User: The target is a phage ABA sandwich domain-containing protein from Rufibacter.

Target sequence: MMAFEFFLGGYGRSNFWVRLQDGYLHCAEGMGPYVEQEKTVSITDRPVWQNLVVFLENCRWKKKYVEMICDGTQWELNWQTPQQKLKSYGSNHYPADFDQFLILLNACLLEAGFTINQ

Starting nanobody, numbered sequentially: EVQLVESGGGLVEAGGSLRLSCVASGLTDEIKAMAWFRQVPGQEREFVSHIYIRFNFIYYADSVKGRFTISRDNAKNAMYLQMNELKPDDTAVYYCAAVTSIIYRILDPKSYSFWGQGTQVTVSS

Structure prediction before any mutation:
Amino acid sequence: MMAFEFFLGGYGRSNFWVRLQDGYLHCAEGMGPYVEQEKTVSITDRPVWQNLVVFLENCRWKKKYVEMICDGTQWELNWQTPQQKLKSYGSNHYPADFDQFLILLNACLLEAGFTINQ
Amino acid sequence: EVQLVESGGGLVEAGGSLRLSCVASGLTDEIKAMAWFRQVPGQEREFVSHIYIRFNFIYYADSVKGRFTISRDNAKNAMYLQMNELKPDDTAVYYCAAVTSIIYRILDPKSYSFWGQGTQVTVSS
């Protein structure tokens, strides 16, 4: 009963989608509405995934990080376990440790050659 | 659940305009994105336009870019499609669609969980 979904994207830039399903991270990248690359990565018994889980379990993100700007980068995180529910989103504004989150997530995606850029 | 109802279709001469509406009801707070698709009989549904509800960022199919404008009225839970410079090739049943997950394929009808009944647009030459 562990759920993980992450989106980062926006107008005029690459969009990234990541979803945990059946022990795999399913990730996609594309410009606008098009998907240009899709990869899957196992999380089973992976220390890099455990590191990300520890980060998320200690995560204190607010629900909303928004600046009054029309374009730019938007992101959304859904994380849920039996013990924790975290839903956080933003537009051109980020938690202080957002870069660390991306480092940990990208470590999970590395073996597929997939990298999410802010 | 989410219910979607389209309106505004009709018969119009080439070069004319129509404005489609889609009104959402039910658990509308869970909607993440709304889209317009269209379908010619015997063909699969074709992507037209998409709007992400929370951040109002928008995509269009290349065939309608510059002629169609999607917009939303947050207070009324409504989405609109302003269709200008209509061509006979735009003739189709237009469907409103919605999704409640942040992970979906914008162009793929199978990613959308909720659909309206459709509204016919017919463009005569």

Expert: All structures and binding effects here come from computation, not from experiment.

User: Does F55K/I103D cost us any predicted binding?

Expert: Yes, binding is predicted to drop. In the starting nanobody, Phe55 in CDR2 rests against target Gln74 and Tyr89, while Ile103 in CDR3 touches target Glu5, Trp17, Val18 and Arg19. The variant has no reliable pose. Putting charges in place of hydrophobic packing is a plausible cause, though the two effects can't be separated.

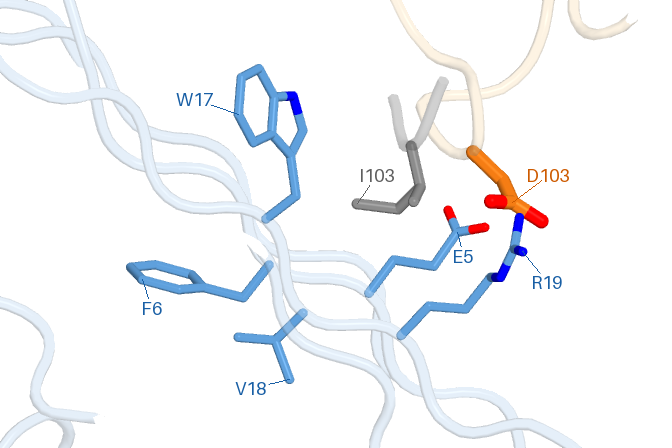
I103D overlaid on the earlier pose near target Glu5, Trp17 and Arg19, with the old side chain gray, the new one orange and target residues blue. Each close-up shows one of several predicted models, with close polar atoms joined by dashes; some don't hold up in repeat predictions, and the text doesn't count them.

User: Should R54M/I102A improve binding, or is it a liability?

Expert: It's a predicted liability. Arg54 in CDR2 forms a salt bridge with target Glu76 and leans on Tyr89, and Ile102 in CDR3 sits against target Glu5, Phe6 and Glu76. Methionine lacks the charge and alanine the bulk, which may be why the variant's placement is uncertain.

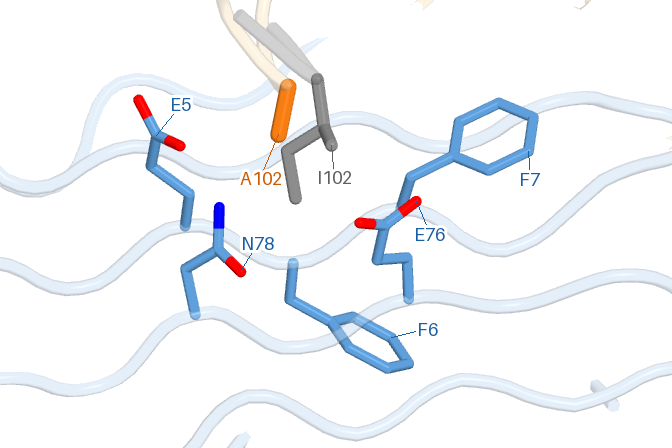
I102A overlaid on the earlier pose near target Glu5, Phe6 and Glu76.

User: Would the nanobody bind better or worse after I102L alone?

Expert: Much better, by prediction, so this becomes the current lead. Leu102 still touches target Glu5 and Phe6, gives up Glu76, and adds backbone hydrogen bonding with Glu5 and Arg19. Binder Ile103 trades its packing on target Glu5 and Trp17 for a backbone hydrogen bond to Trp17, and Phe55 reaches target Trp75. Leucine branches farther from the backbone than isoleucine, which may let CDR3 settle against the target's strands.

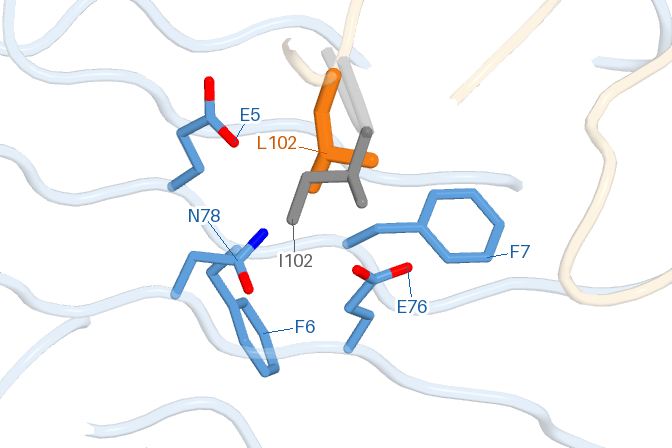
I102L beside target Glu5, Phe6, Phe7 and Glu76.

User: Is Y52T/N56Y a gain-of-affinity substitution pair?

Expert: No, it sharply reduces predicted affinity. Both sit in CDR2, where Tyr52 lies against target Phe7 and hydrogen-bonds to Glu76, and Asn56 has a backbone hydrogen bond to target Tyr11. No dependable pose emerges. Threonine is probably too short for tyrosine's two jobs, though the added bulk at 56 could also matter.

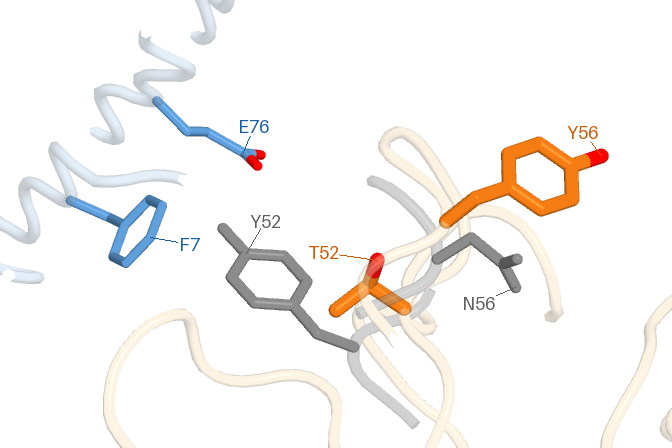
Y52T/N56Y, with target Phe7 and Glu76.

User: Does F57V/L107W cost us anything?

Expert: Yes, much of the predicted binding is lost. Phe57 in CDR2 spans target Phe7, Gly10, Tyr11 and Gln74, and Leu107 in CDR3 meets target Tyr34. The variant can't be placed with confidence. Valine may underfill its site, or tryptophan may crowd the other.

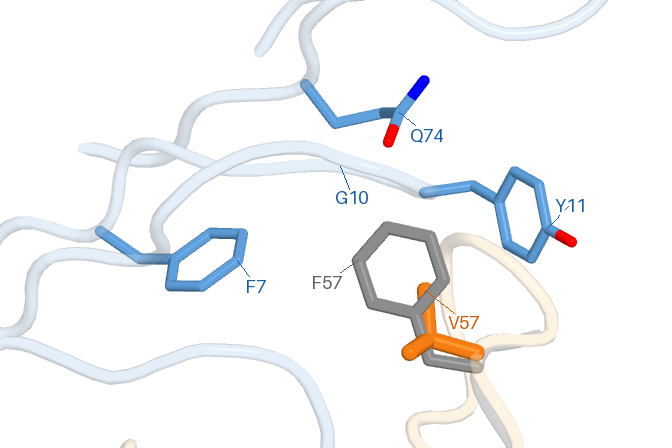
F57V beside target Phe7, Gly10, Tyr11 and Gln74.

User: Does R105F help, or is it a liability?

Expert: It's a large liability in the model. Arg105 in CDR3 pairs with target Glu38, whereas phenylalanine only lies against Val35 and Glu38. In this version of the loop, the ring apparently finds too little surface to make up for the salt bridge.

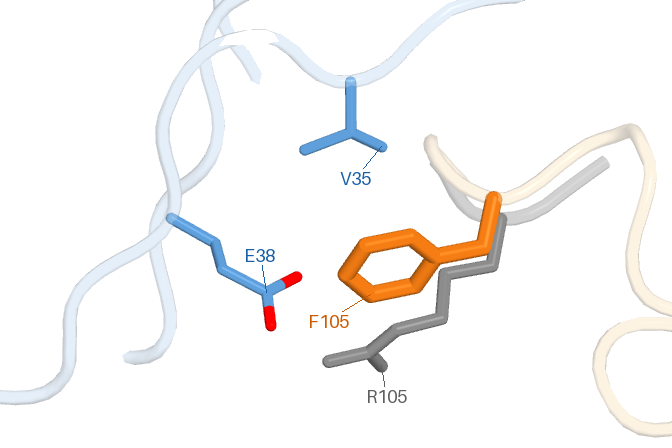
R105F beside target Val35 and Glu38.

User: Would binding be better or worse after R54L?

Expert: Far worse, the prediction says. Arg54 both packs against target Glu76 and Tyr89 and forms the salt bridge to Glu76, and with leucine there is no convincing pose. This lone substitution shows that position 54 matters in itself, probably because the acidic Glu76 suits a long, positive partner.

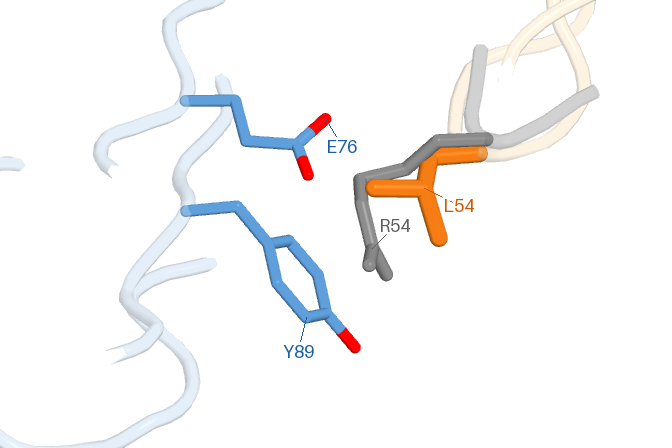
R54L beside target Glu76 and Tyr89.

User: Is F57M/I103N/R105F/I106T a gain-of-affinity combination?

Expert: Yes, predicted affinity improves, and all four substitutions pass into the current lead. Flexible Met57 covers the same target residues as Phe57. Asn103 exchanges the backbone bond to target Trp17 for packing and a hydrogen bond with Arg19, and Thr106 shifts from target Pro33 to Val35. Binder Phe47 picks up Pro33, Phe55 reaches target Ile69, and Leu102 regains Glu76.

Phe105 loses the Glu38 salt bridge and only grazes target Trp17 and Pro33. R105F did badly alone, so its effect seems to depend on the other substitutions, but none can be credited individually.

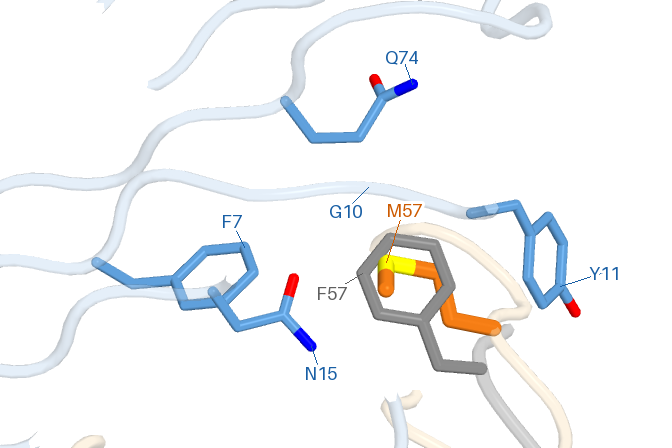
F57M beside target Phe7, Gly10, Tyr11 and Gln74.

User: Does F55Y/N56M/T106H/L107F cost us any binding?

Expert: Yes, the predicted loss is large. Tyr55 hydrogen-bonds to the backbone of target Trp75 and Gly90 but loses the packing Phe55 had on Trp75 and Tyr89. Met56 keeps the backbone bond to target Tyr11. His106 leaves target Val35 and takes over Leu107's backbone bond to Pro33, while Phe107 adds Val35 to its Pro33 and Tyr34 contacts. These exchanges don't clearly explain so large a drop.

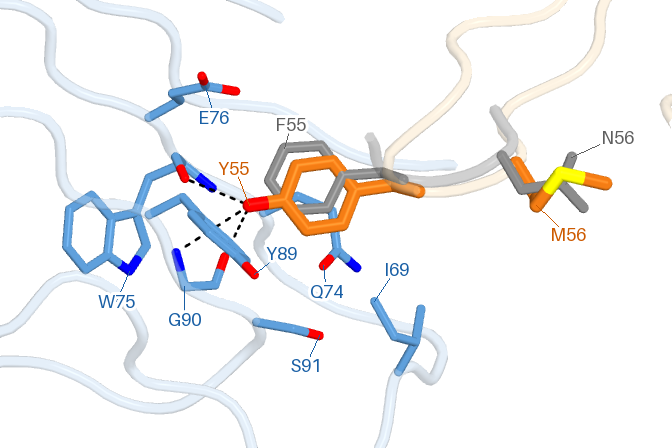
F55Y/N56M, with target Ile69, Gln74, Trp75, Tyr89 and Gly90.

User: Does F55P/I58L improve binding, or is it a liability?

Expert: It's a serious liability, as modelled. Phe55 nestles among target Ile69, Gln74, Trp75 and Tyr89, whereas proline makes no lasting contact. Leu58 preserves Ile58's backbone bond to target Tyr11. Binder Tyr52 also stops packing on target Phe7, and Arg54 on Glu76, so proline may distort CDR2 as well as vacate the site.

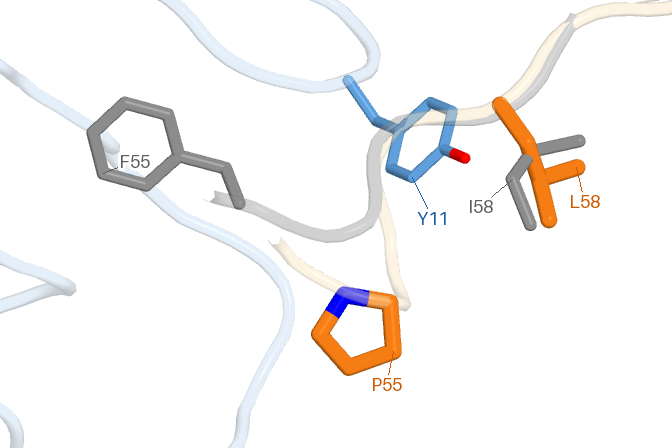
F55P/I58L near target Tyr11, with the old binder overlaid on the new pose.

User: Would the nanobody bind better or worse after I58K/Y104Q?

Expert: Better, in the prediction, and both join the current lead. Lys58 keeps the backbone bond to target Tyr11. In CDR3, Tyr104 had no stable contact, but Gln104 lies against target Phe7. Binder Leu102 also reaches Phe7 as Met57 leaves it, and Asn103 meets target Trp17.

Binder Phe105 now spreads over target Asn15, Phe16, Trp17, Ala28, Glu29, Gly30, Pro33, Tyr34 and Val35. The slimmer glutamine may let CDR3 seat more closely, though Lys58 could contribute too.

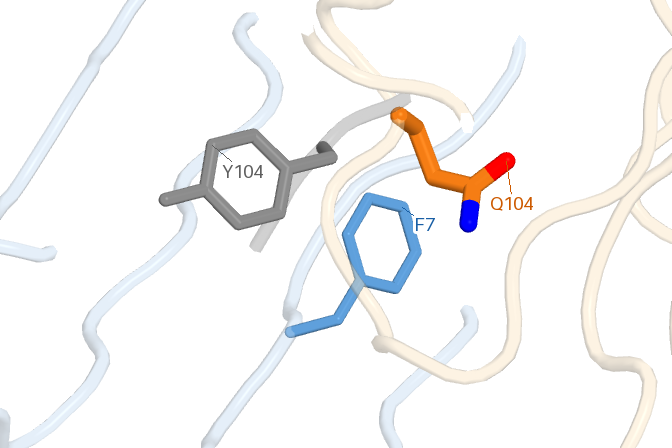
Y104Q beside target Phe7, with the old binder overlaid on the new pose.

User: Is K58S/L102M a gain-of-affinity pair?

Expert: No, predicted affinity falls. Ser58 holds the same backbone bond to target Tyr11. Met102 retains Leu102's contacts and extends to target Leu77 and Asn78, but binder Met57 loses target Gln74, and Tyr59 loses its hydrogen bond to target Asn15. The longer reach may come at the expense of CDR2's fit, although Ser58 could be responsible instead.

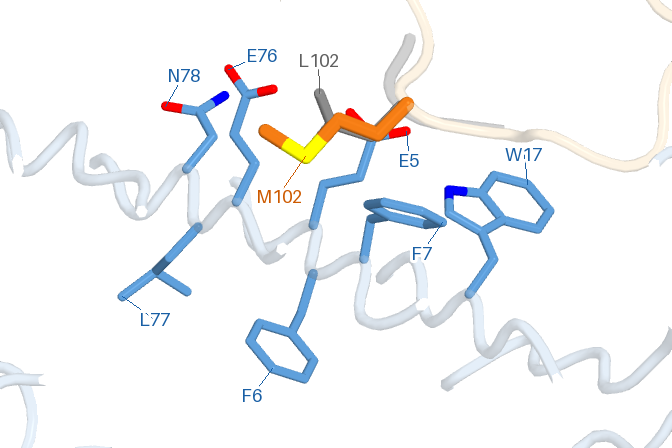
L102M beside target Glu5, Phe6, Phe7, Glu76, Leu77 and Asn78.

User: Does R54P/F55L/Y59W/S101D cost us anything?

Expert: Yes, predicted binding falls steeply, and no credible pose remains. Arg54's bridge to target Glu76 and Phe55's ring both go. So does Tyr59, which rests on target Tyr11, Gly32 and Pro33 and hydrogen-bonds to Asn15. Ser101 only brushes target Glu5, but aspartate there could repel it. Any of these might contribute.

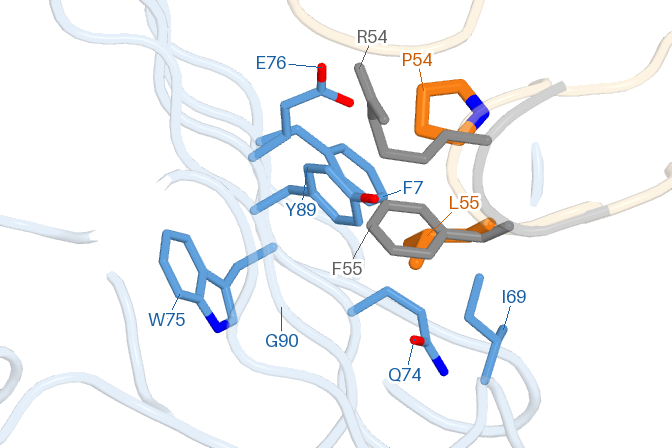
R54P/F55L overlaid on the earlier pose near target Gln74, Trp75, Glu76 and Tyr89.

User: Is Y52H/Y59T an improvement or a liability?

Expert: A major liability, by prediction. His52 keeps neither Tyr52's packing on target Phe7 nor its hydrogen bond to Glu76. Thr59 touches only target Pro33, giving up Tyr11, Gly32 and the Asn15 bond. Both replacements seem too short to supply a ring surface and a distant hydroxyl as tyrosine does.

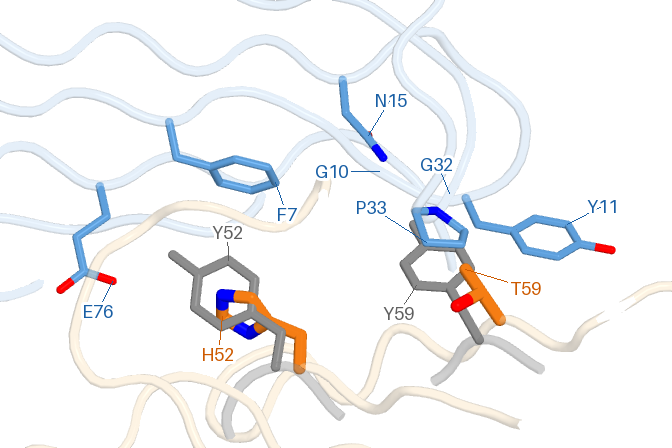
Y52H/Y59T beside target Phe7, Tyr11, Asn15, Pro33 and Glu76.

User: Would binding be better or worse after R54L/N103I/F105K/L107P?

Expert: Worse, the model suggests. Leu54 still touches target Glu76 and Tyr89 but has no salt bridge. Lys105 forms one with target Glu38, yet keeps only Val35 from Phe105's broad patch. Ile103 swaps packing on target Trp17 for a backbone bond, and Pro107 retains target Pro33 and Tyr34. The changes at 54 and 105 look the likeliest causes.

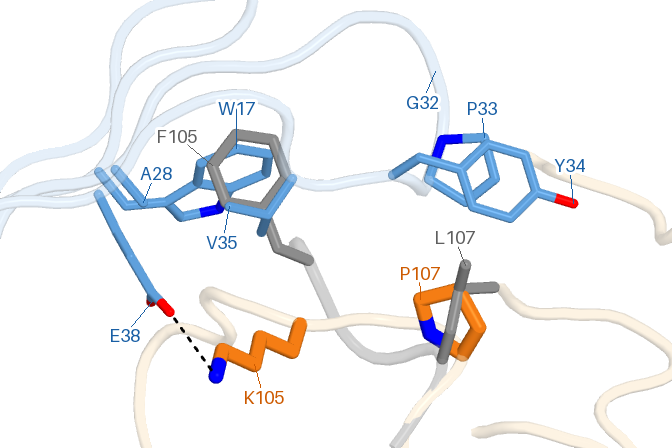
F105K/L107P beside target Trp17, Pro33, Tyr34, Val35 and Glu38.

User: Is M57K/N103I/Q104Y/F105R a gain-of-affinity combination?

Expert: No, it greatly reduces predicted affinity. Lys57 only skims target Tyr11 and Gln74, where Met57 packed, and Ile103 again bonds to Trp17 through the backbone. Tyr104 leaves target Phe7 for Trp17, Ala28, Val35 and Glu38, while Arg105 abandons the broad patch to pair with Glu38. Binder Tyr59 also loses target Tyr11 and Asn15. Restoring these starting CDR3 residues seems to undo the loop's fit, and the charge at 57 may add to the loss.

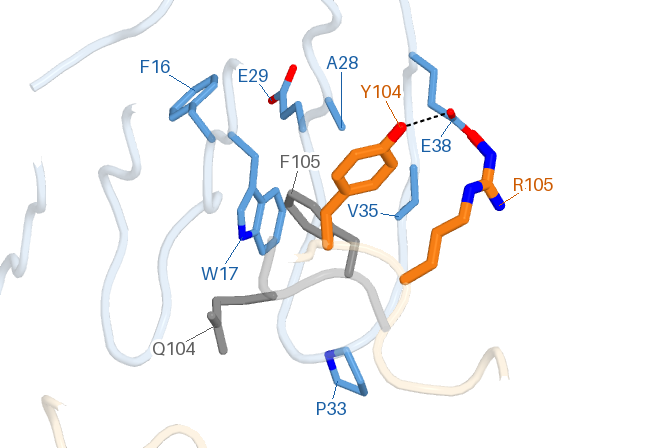
Q104Y/F105R beside target Trp17, Ala28, Pro33, Val35 and Glu38.

User: Does N56K/F105H cost us any binding?

Expert: Yes, a great deal in the prediction. Position 56 hardly meets target Tyr11 with either side chain. His105 hydrogen-bonds to target Glu38 but gives up Phe105's packing, and binder Tyr52 loses target Phe7 and Glu76. A smaller, more polar ring probably suits this largely nonpolar patch poorly, though Lys56 may also disturb CDR2.

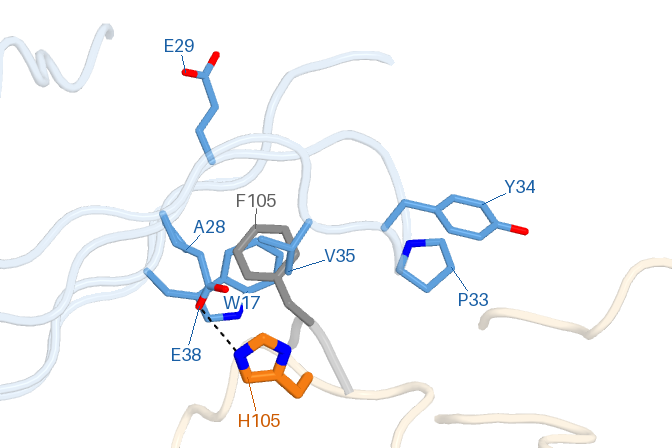
F105H beside target Trp17, Ala28, Pro33, Val35 and Glu38.

User: Which design comes out best overall?

Expert: The lead from the I58K/Y104Q round, carrying F57M/I58K/I102L/I103N/Y104Q/R105F/I106T. It has a confidently modelled interface and is predicted to bind far better than the starting nanobody.

Final sequence: EVQLVESGGGLVEAGGSLRLSCVASGLTDEIKAMAWFRQVPGQEREFVSHIYIRFNMKYYADSVKGRFTISRDNAKNAMYLQMNELKPDDTAVYYCAAVTSLNQFTLDPKSYSFWGQGTQVTVSS

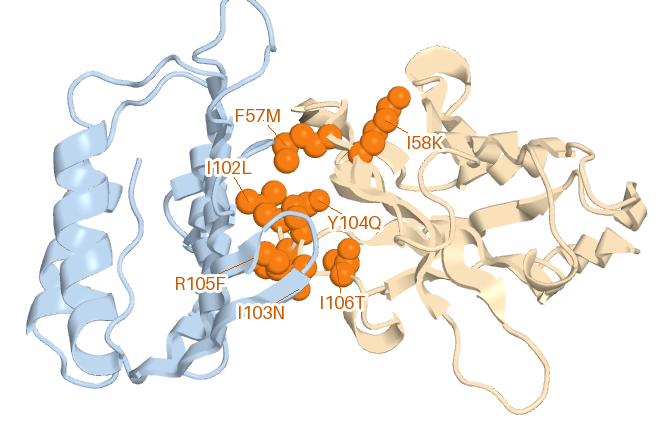
The final complex, with the target pale blue, the binder pale orange and side chains that differ from the start as orange spheres.

User: What does this target want from a binder?

Expert: The predictions favor polar partners around target Glu76, surrounded by well-fitted packing. Binder Lys32 in CDR1 and Arg54 supply salt bridges to Glu76, and Tyr52 adds a hydrogen bond. The rest of CDR2 does best with phenylalanine at 55 against target Trp75 and Tyr89, a long nonpolar residue at 57 by Tyr11, and tyrosine at 59 reaching Asn15. Position 58 makes its contact through the backbone.

In CDR3, they favor leucine at 102 against the target's Glu5 to Phe7 strand, and leucine at 107 on Pro33 and Tyr34. Phenylalanine at 105 suits the patch around target Trp17, Ala28 and Val35, but only as part of a reworked loop, here with polar Asn103, Gln104 and Thr106.

They argue against removing Arg54's charge, shortening Tyr52 or Tyr59, or putting proline or lysine at 55, although only the Arg54 effect is isolated. Once Phe105 is seated, avoid trading its broad packing for a polar link to target Glu38.